Target, a cupin domain-containing protein from Jonquetella: MLKIAENQEISCAALLPSGPGRVISQSLWDGESARIAVYALGAGETIGSERHFAVHLIVPLTGSVQVAGETGEASLRPGDLWAVPDGAAYQIGSEAGATVLVAALKEEKEDAH

Starting minibinder, 78 residues: GKPERLVLETSDGPLIVQRDPYNIKLYTLQNGKDIYVHIPVARVKGLKKSDIKQYLSDLGIDTEKDPEIVAKVLDYLQ

Here is the predicted structure of the unmutated complex.
Amino acid sequence: MLKIAENQEISCAALLPSGPGRVISQSLWDGESARIAVYALGAGETIGSERHFAVHLIVPLTGSVQVAGETGEASLRPGDLWAVPDGAAYQIGSEAGATVLVAALKEEKEDAH
Amino acid sequence: GKPERLVLETSDGPLIVQRDPYNIKLYTLQNGKDIYVHIPVARVKGLKKSDIKQYLSDLGIDTEKDPEIVAKVLDYLQ
Repeated sequence: MLKIAENQEISCAALLPSGPGRVISQSLWDGESARIAVYALGAGETIGSERHFAVHLIVPLTGSVQVAGETGEASLRPGDLWAVPDGAAYQIGSEAGATVLVAALKEEKEDAH
Repeated sequence: GKPERLVLETSDGPLIVQRDPYNIKLYTLQNGKDIYVHIPVARVKGLKKSDIKQYLSDLGIDTEKDPEIVAKVLDYLQ
């Protein structure tokens, strides 16, 4: 289900309040096959993901983001993309603060078994 | 352990506090948005009432209308 207005410009980079000590997210889409959200990371903040049965695509929109996962590490600039494998845990963080688009993409239940 | 989920009624709508293994999520469905404040579990011991007030303000909850809510949230988190 789409969680934002159709046919309306939004600025994902300005969508959420941010500041030290806070990590805030907003869902853009929440369905059976995919969840898409924007995260606002306050300076020095991190957020981790437990193991999820989905591939995660991580795209910073503003600021630099460090991704640390079971399968690798990366420093991402706005517009870069990191794909976290299905079932892998990961953490994202930003020393100066960031906004980040995260998409979790799942196989359909019937395709899994 | 505490329950995985606390639901508090507020003048600005329901507040949900949910415990996940590594993060705690605070949210409301007021105005139809799915906005979440995320708190790492490791930070919980250092939280003060002023932190909780800021988180609730981020969600659009006016803690002056519900003066007991900050203490209830903090107590649940400890």

The site centred on target strand Val23 to Ser27, which paired with the backbone of binder Asp34, Tyr36 and His38. A binder helix lay against target Arg22, and a binder loop reached target Gly48 and Glu50. All structures and binding outcomes here were computed, not measured.

The first variant put serine in place of binder Ile24 and glutamate in place of Gly32, loop residues with no steady target contact. Predicted affinity improved greatly over the start. Ser24 hydrogen-bonded to target Glu50 through backbone and side chain, while Glu32 found no steady partner. Binder Tyr22 shifted toward target Arg35 and His52, and binder Leu26 met target Ile47. The loop may have seated better, though neither edit was tested alone. Both were carried forward.

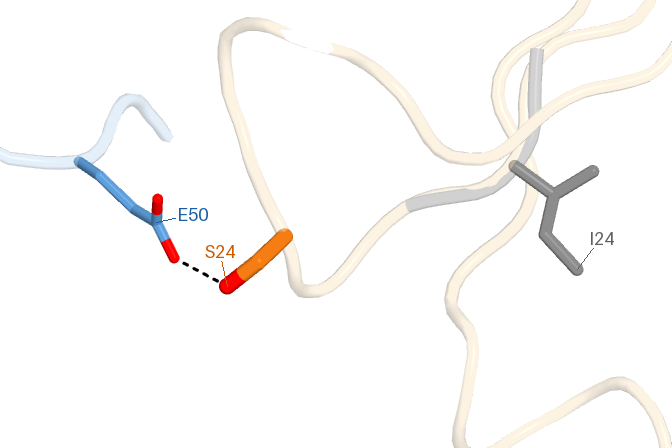
Serine (orange) in place of binder Ile24 (gray) beside target Glu50 (blue), with the old binder laid onto the new pose. These views use one predicted model apiece and draw its polar contacts as dashes; the text follows the consensus of the predictions, so the two can differ.

Next came glutamate in place of binder Lys33, a loop residue whose backbone hydrogen-bonded to target Gln26. This variant was predicted to bind much like the best design so far and was not kept. Glu33 only grazed Gln26, while binder Ile35 gained contact with it, perhaps compensating.

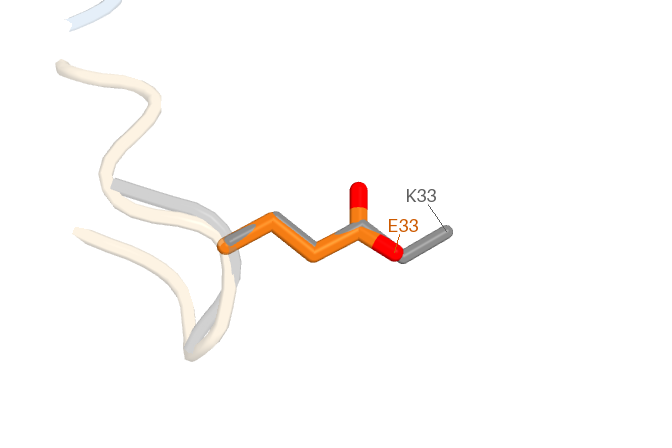
Glutamate in place of binder Lys33.

Arginine in place of the same Lys33 was expected to bind equally well and was also set aside. Again the bond to target Gln26 faded and binder Ile35 met that residue. With either charge tolerated, charge probably mattered little here.

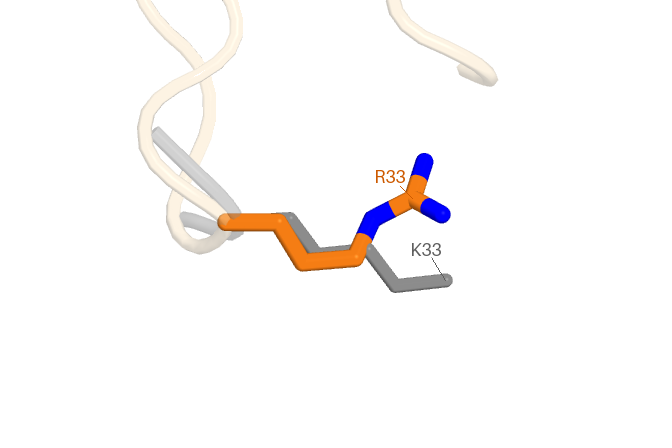
Arginine in place of binder Lys33.

Proline in place of binder Ser24 changed the residue hydrogen-bonded to target Glu50. Modelled binding stayed about the same, so serine remained. Proline rested against Glu50 without those bonds, and its rigidity may have offset their loss.

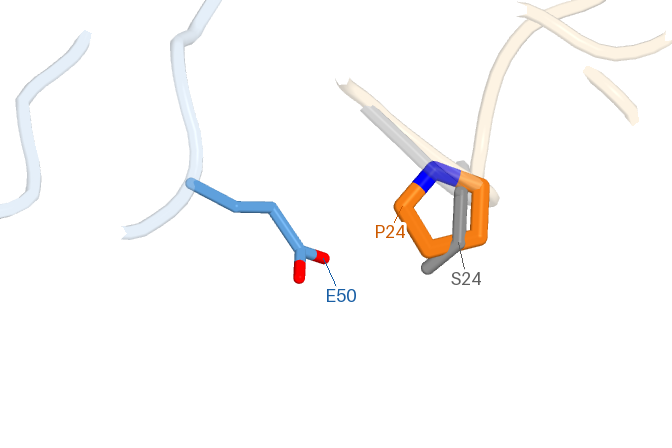
Proline in place of binder Ser24, with target Glu50.

Arginine in place of binder Ile35 altered a residue on the pairing strand that touched target Leu16. The prediction was a tighter binder, and this became the best design so far. The arginine still touched Leu16, added target Ile24 and hydrogen-bonded to the backbone of target Leu15. Its long stem presumably preserved the packing while its polar tip reached a partner unavailable to isoleucine.

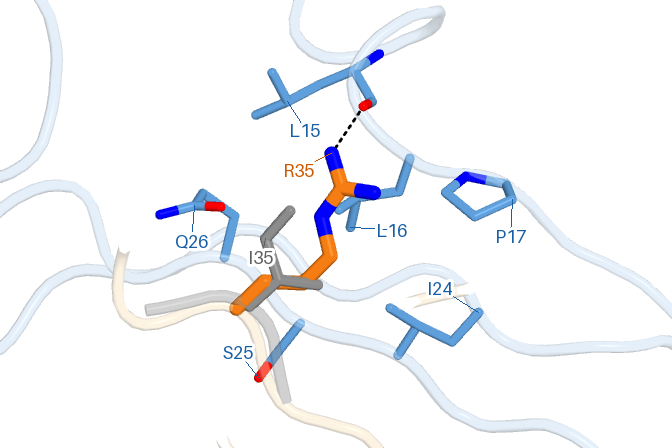
Arginine in place of binder Ile35, with target residues including Leu15, Leu16 and Ile24.

Glutamate in place of binder Tyr22 changed a loop residue lying against target Arg35 and His52, with a backbone hydrogen bond to the latter. Predicted affinity was retained, and the edit was not adopted. Glu22 formed a salt bridge with target Arg35 and still touched His52, apparently an even trade for the ring and backbone bond.

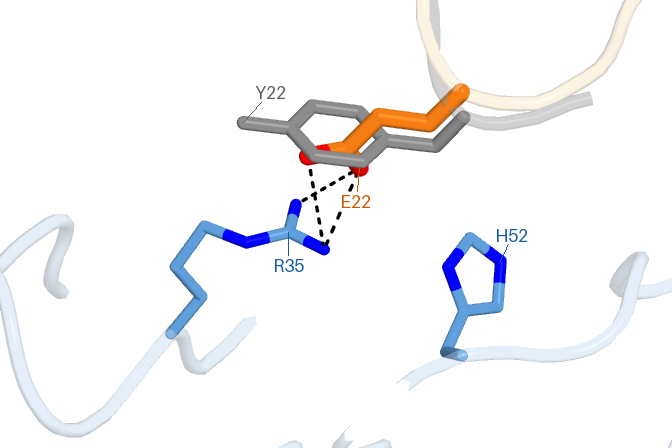
Glutamate in place of binder Tyr22, with target Arg35 and His52.

Asparagine went in place of binder Asp58, a helix residue that touched target Pro17 and Ile24 and formed a salt bridge with target Arg22. The variant was predicted to bind more loosely and was dropped. Asn58 kept Pro17 and Ile24 but lost Arg22. Since the two side chains are nearly the same size, the missing charge was the likely cause.

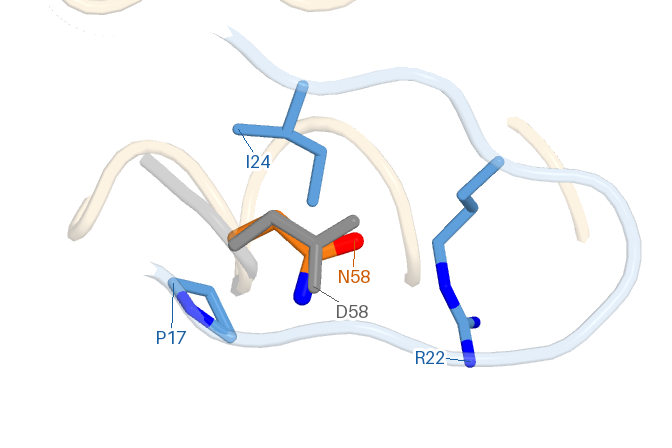
Asparagine in place of binder Asp58, with target Pro17, Arg22 and Ile24.

Arginine was then tried in place of binder Asn23, a loop residue touching target Glu50 and hydrogen-bonded to the backbone of target Gly48. It was expected to bind equally well and was not kept. Arg23 held the Gly48 bond and reached target Tyr39 and Ile47, but left Glu50, and binder Tyr22 lost its bond to target His52. Gains and losses may have cancelled.

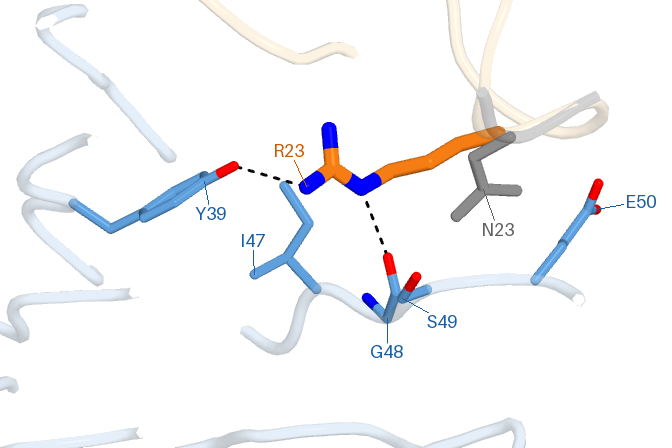
Arginine in place of binder Asn23, with target Tyr39 and Ile47 through Glu50.

Another variant combined valine in place of binder Ser24, the partner of target Glu50, with asparagine in place of binder Gln54, which leaned on target Arg22 from the helix. Computed binding weakened greatly, and the pair was discarded. Neither new residue held a steady contact, and binder Tyr22 came away from target Arg35 and His52. Branched valine may have unsettled the loop while the shorter asparagine fell short of Arg22, but their effects could not be separated.

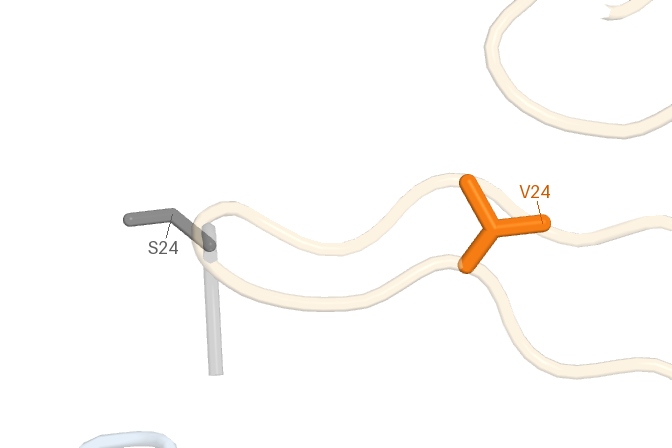
Valine in place of binder Ser24, with the old binder laid onto the new pose.

Tyrosine went in place of binder Asp34, a strand residue salt-bridged to target Lys3. The prediction was neither tighter nor looser, so aspartate stayed. Tyr34 still touched Lys3 and kept the backbone bonds to target Gln26 and Ser27, suggesting that the salt bridge was dispensable.

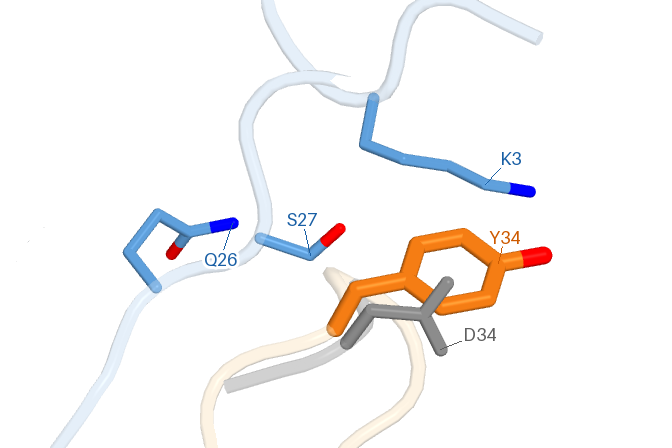
Tyrosine in place of binder Asp34, with target Lys3, Gln26 and Ser27.

Threonine in place of binder Asp58 revisited the salt bridge to target Arg22. Predicted affinity fell below that of the best design so far, and the edit was dropped. Thr58 hydrogen-bonded to Arg22 and touched target Ile24, but no longer Pro17. A neutral hydrogen bond seemed a poor substitute for the charge pair.

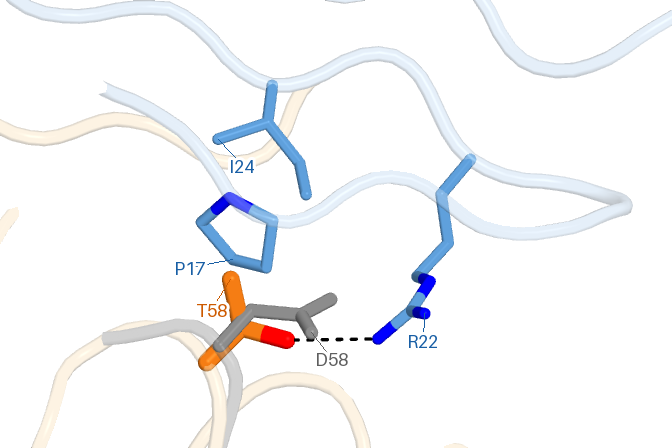
Threonine in place of binder Asp58, with target Pro17, Arg22 and Ile24.

Isoleucine in place of binder Thr63 changed a loop residue with no lasting target contact. It was modelled to bind like the best design so far and was not adopted. Ile63 also stayed off the interface, which probably explains the result, although binder Asp58 lost some packing against target Arg22.

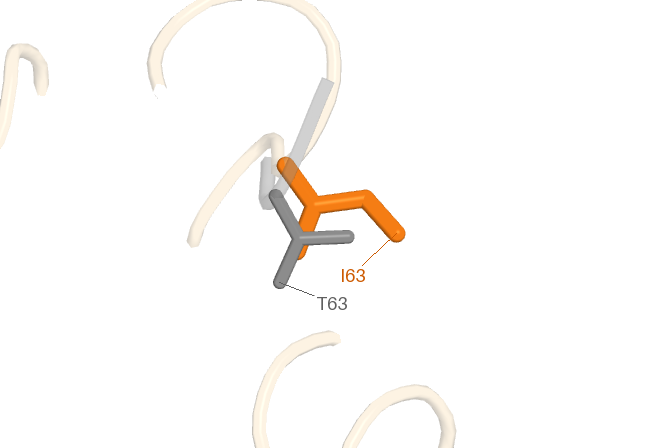
Isoleucine in place of binder Thr63.

Aspartate in place of binder Tyr22 came with proline in place of Ser24, changing the loop residues that met target Arg35, His52 and Glu50. The pair was expected to bind equally well and was set aside. Asp22 formed a salt bridge with target Arg35 and touched His52, while Pro24 only brushed Glu50. As with glutamate, a charge pair apparently stood in for the ring.

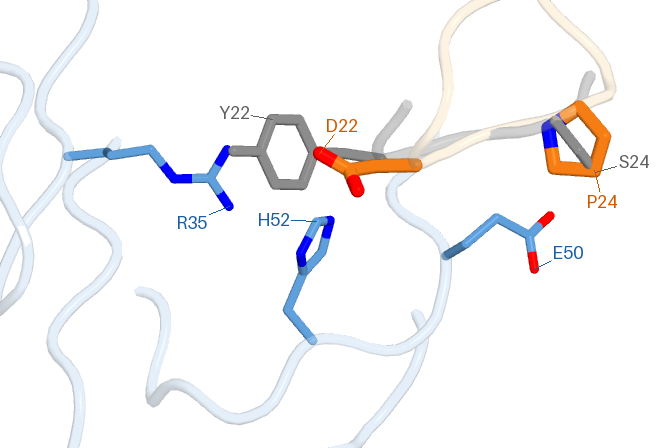
Aspartate and proline in place of binder Tyr22 and Ser24, with target Arg35, Glu50 and His52.

Asparagine in place of binder Ser24, bonded to target Glu50, was paired with glutamine in place of binder Leu26, a strand residue resting on target Ile47. Predicted binding stayed about the same, and neither edit was kept. Both new residues made only glancing contact, and binder Tyr22 lost its bond to target His52. The contacts did not explain why this cost so little.

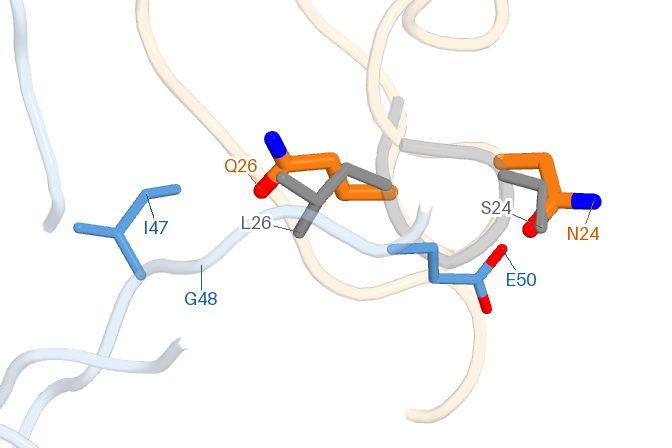
Asparagine and glutamine in place of binder Ser24 and Leu26, with target Ile47, Gly48 and Glu50.

Aspartate went in place of binder Val37, which sat on the pairing strand and only skimmed target Val23 and Ile24. The prediction was a far looser binder, and it was discarded. The variant could not be placed reliably on the target, leaving no new contacts to read. A charge in these nonpolar surroundings, from a residue poorly suited to strands, may have disrupted the pairing or the binder's own fold.

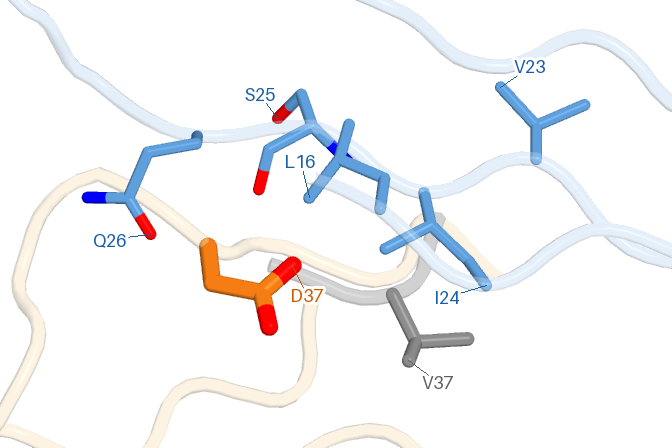
Aspartate in place of binder Val37, laid onto the earlier design's pose, with target Leu16 and Val23 through Gln26.

Lysine in place of binder Arg43 came with leucine in place of Asp58, changing helix residues salt-bridged to target Glu45 and Arg22, respectively. Predicted affinity diminished, and the pair was dropped. Lys43 merely brushed target Gly21, and Leu58 lay against target Pro17 and Arg22, while binder Gln54 and Tyr55 lost Arg22. The loss of both bridges plausibly contributed, though neither edit was isolated.

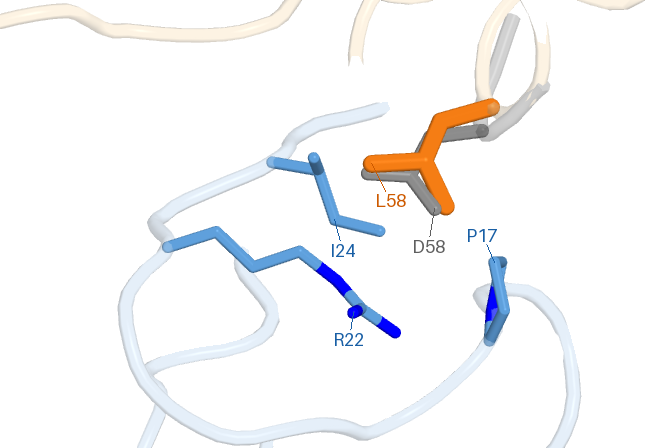
Leucine in place of binder Asp58, with target Pro17, Arg22 and Ile24.

The best design overall carried Ser24, Glu32 and Arg35. It had a confidently modelled interface and was predicted to bind far better than the start.

Its sequence: GKPERLVLETSDGPLIVQRDPYNSKLYTLQNEKDRYVHIPVARVKGLKKSDIKQYLSDLGIDTEKDPEIVAKVLDYLQ

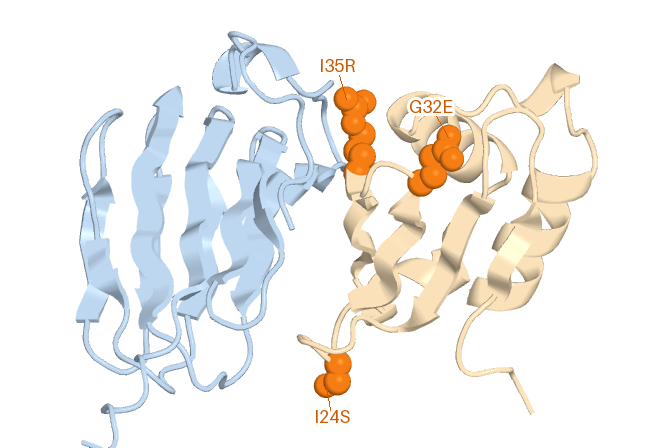
The final complex, with the target pale blue, the binder pale orange and side chains that differ from the start as orange spheres.

The predictions favored a binder strand whose backbone paired with target Val23 to Ser27 through positions 34, 36 and 38. On it, arginine beat isoleucine at 35, reaching target Leu15 and Ile24. Position 34 accepted tyrosine, but 37 was best left as nonpolar valine, with aspartate the edit to avoid. Binder His38, never varied, nestled among target Val23, Ile24, Ser25, Tyr39 and Ile47.

They also favored a negative charge at binder position 58, facing target Arg22, since every variant with a neutral residue there fared worse. Binder Arg43 and Gln54 looked worth keeping, though each was changed only in a pair. The binder loop at 22 to 24 was more forgiving, taking tyrosine or an acid at 22, asparagine or arginine at 23, and serine, proline or asparagine at 24. Valine at 24 together with asparagine at 54 was a combination to avoid.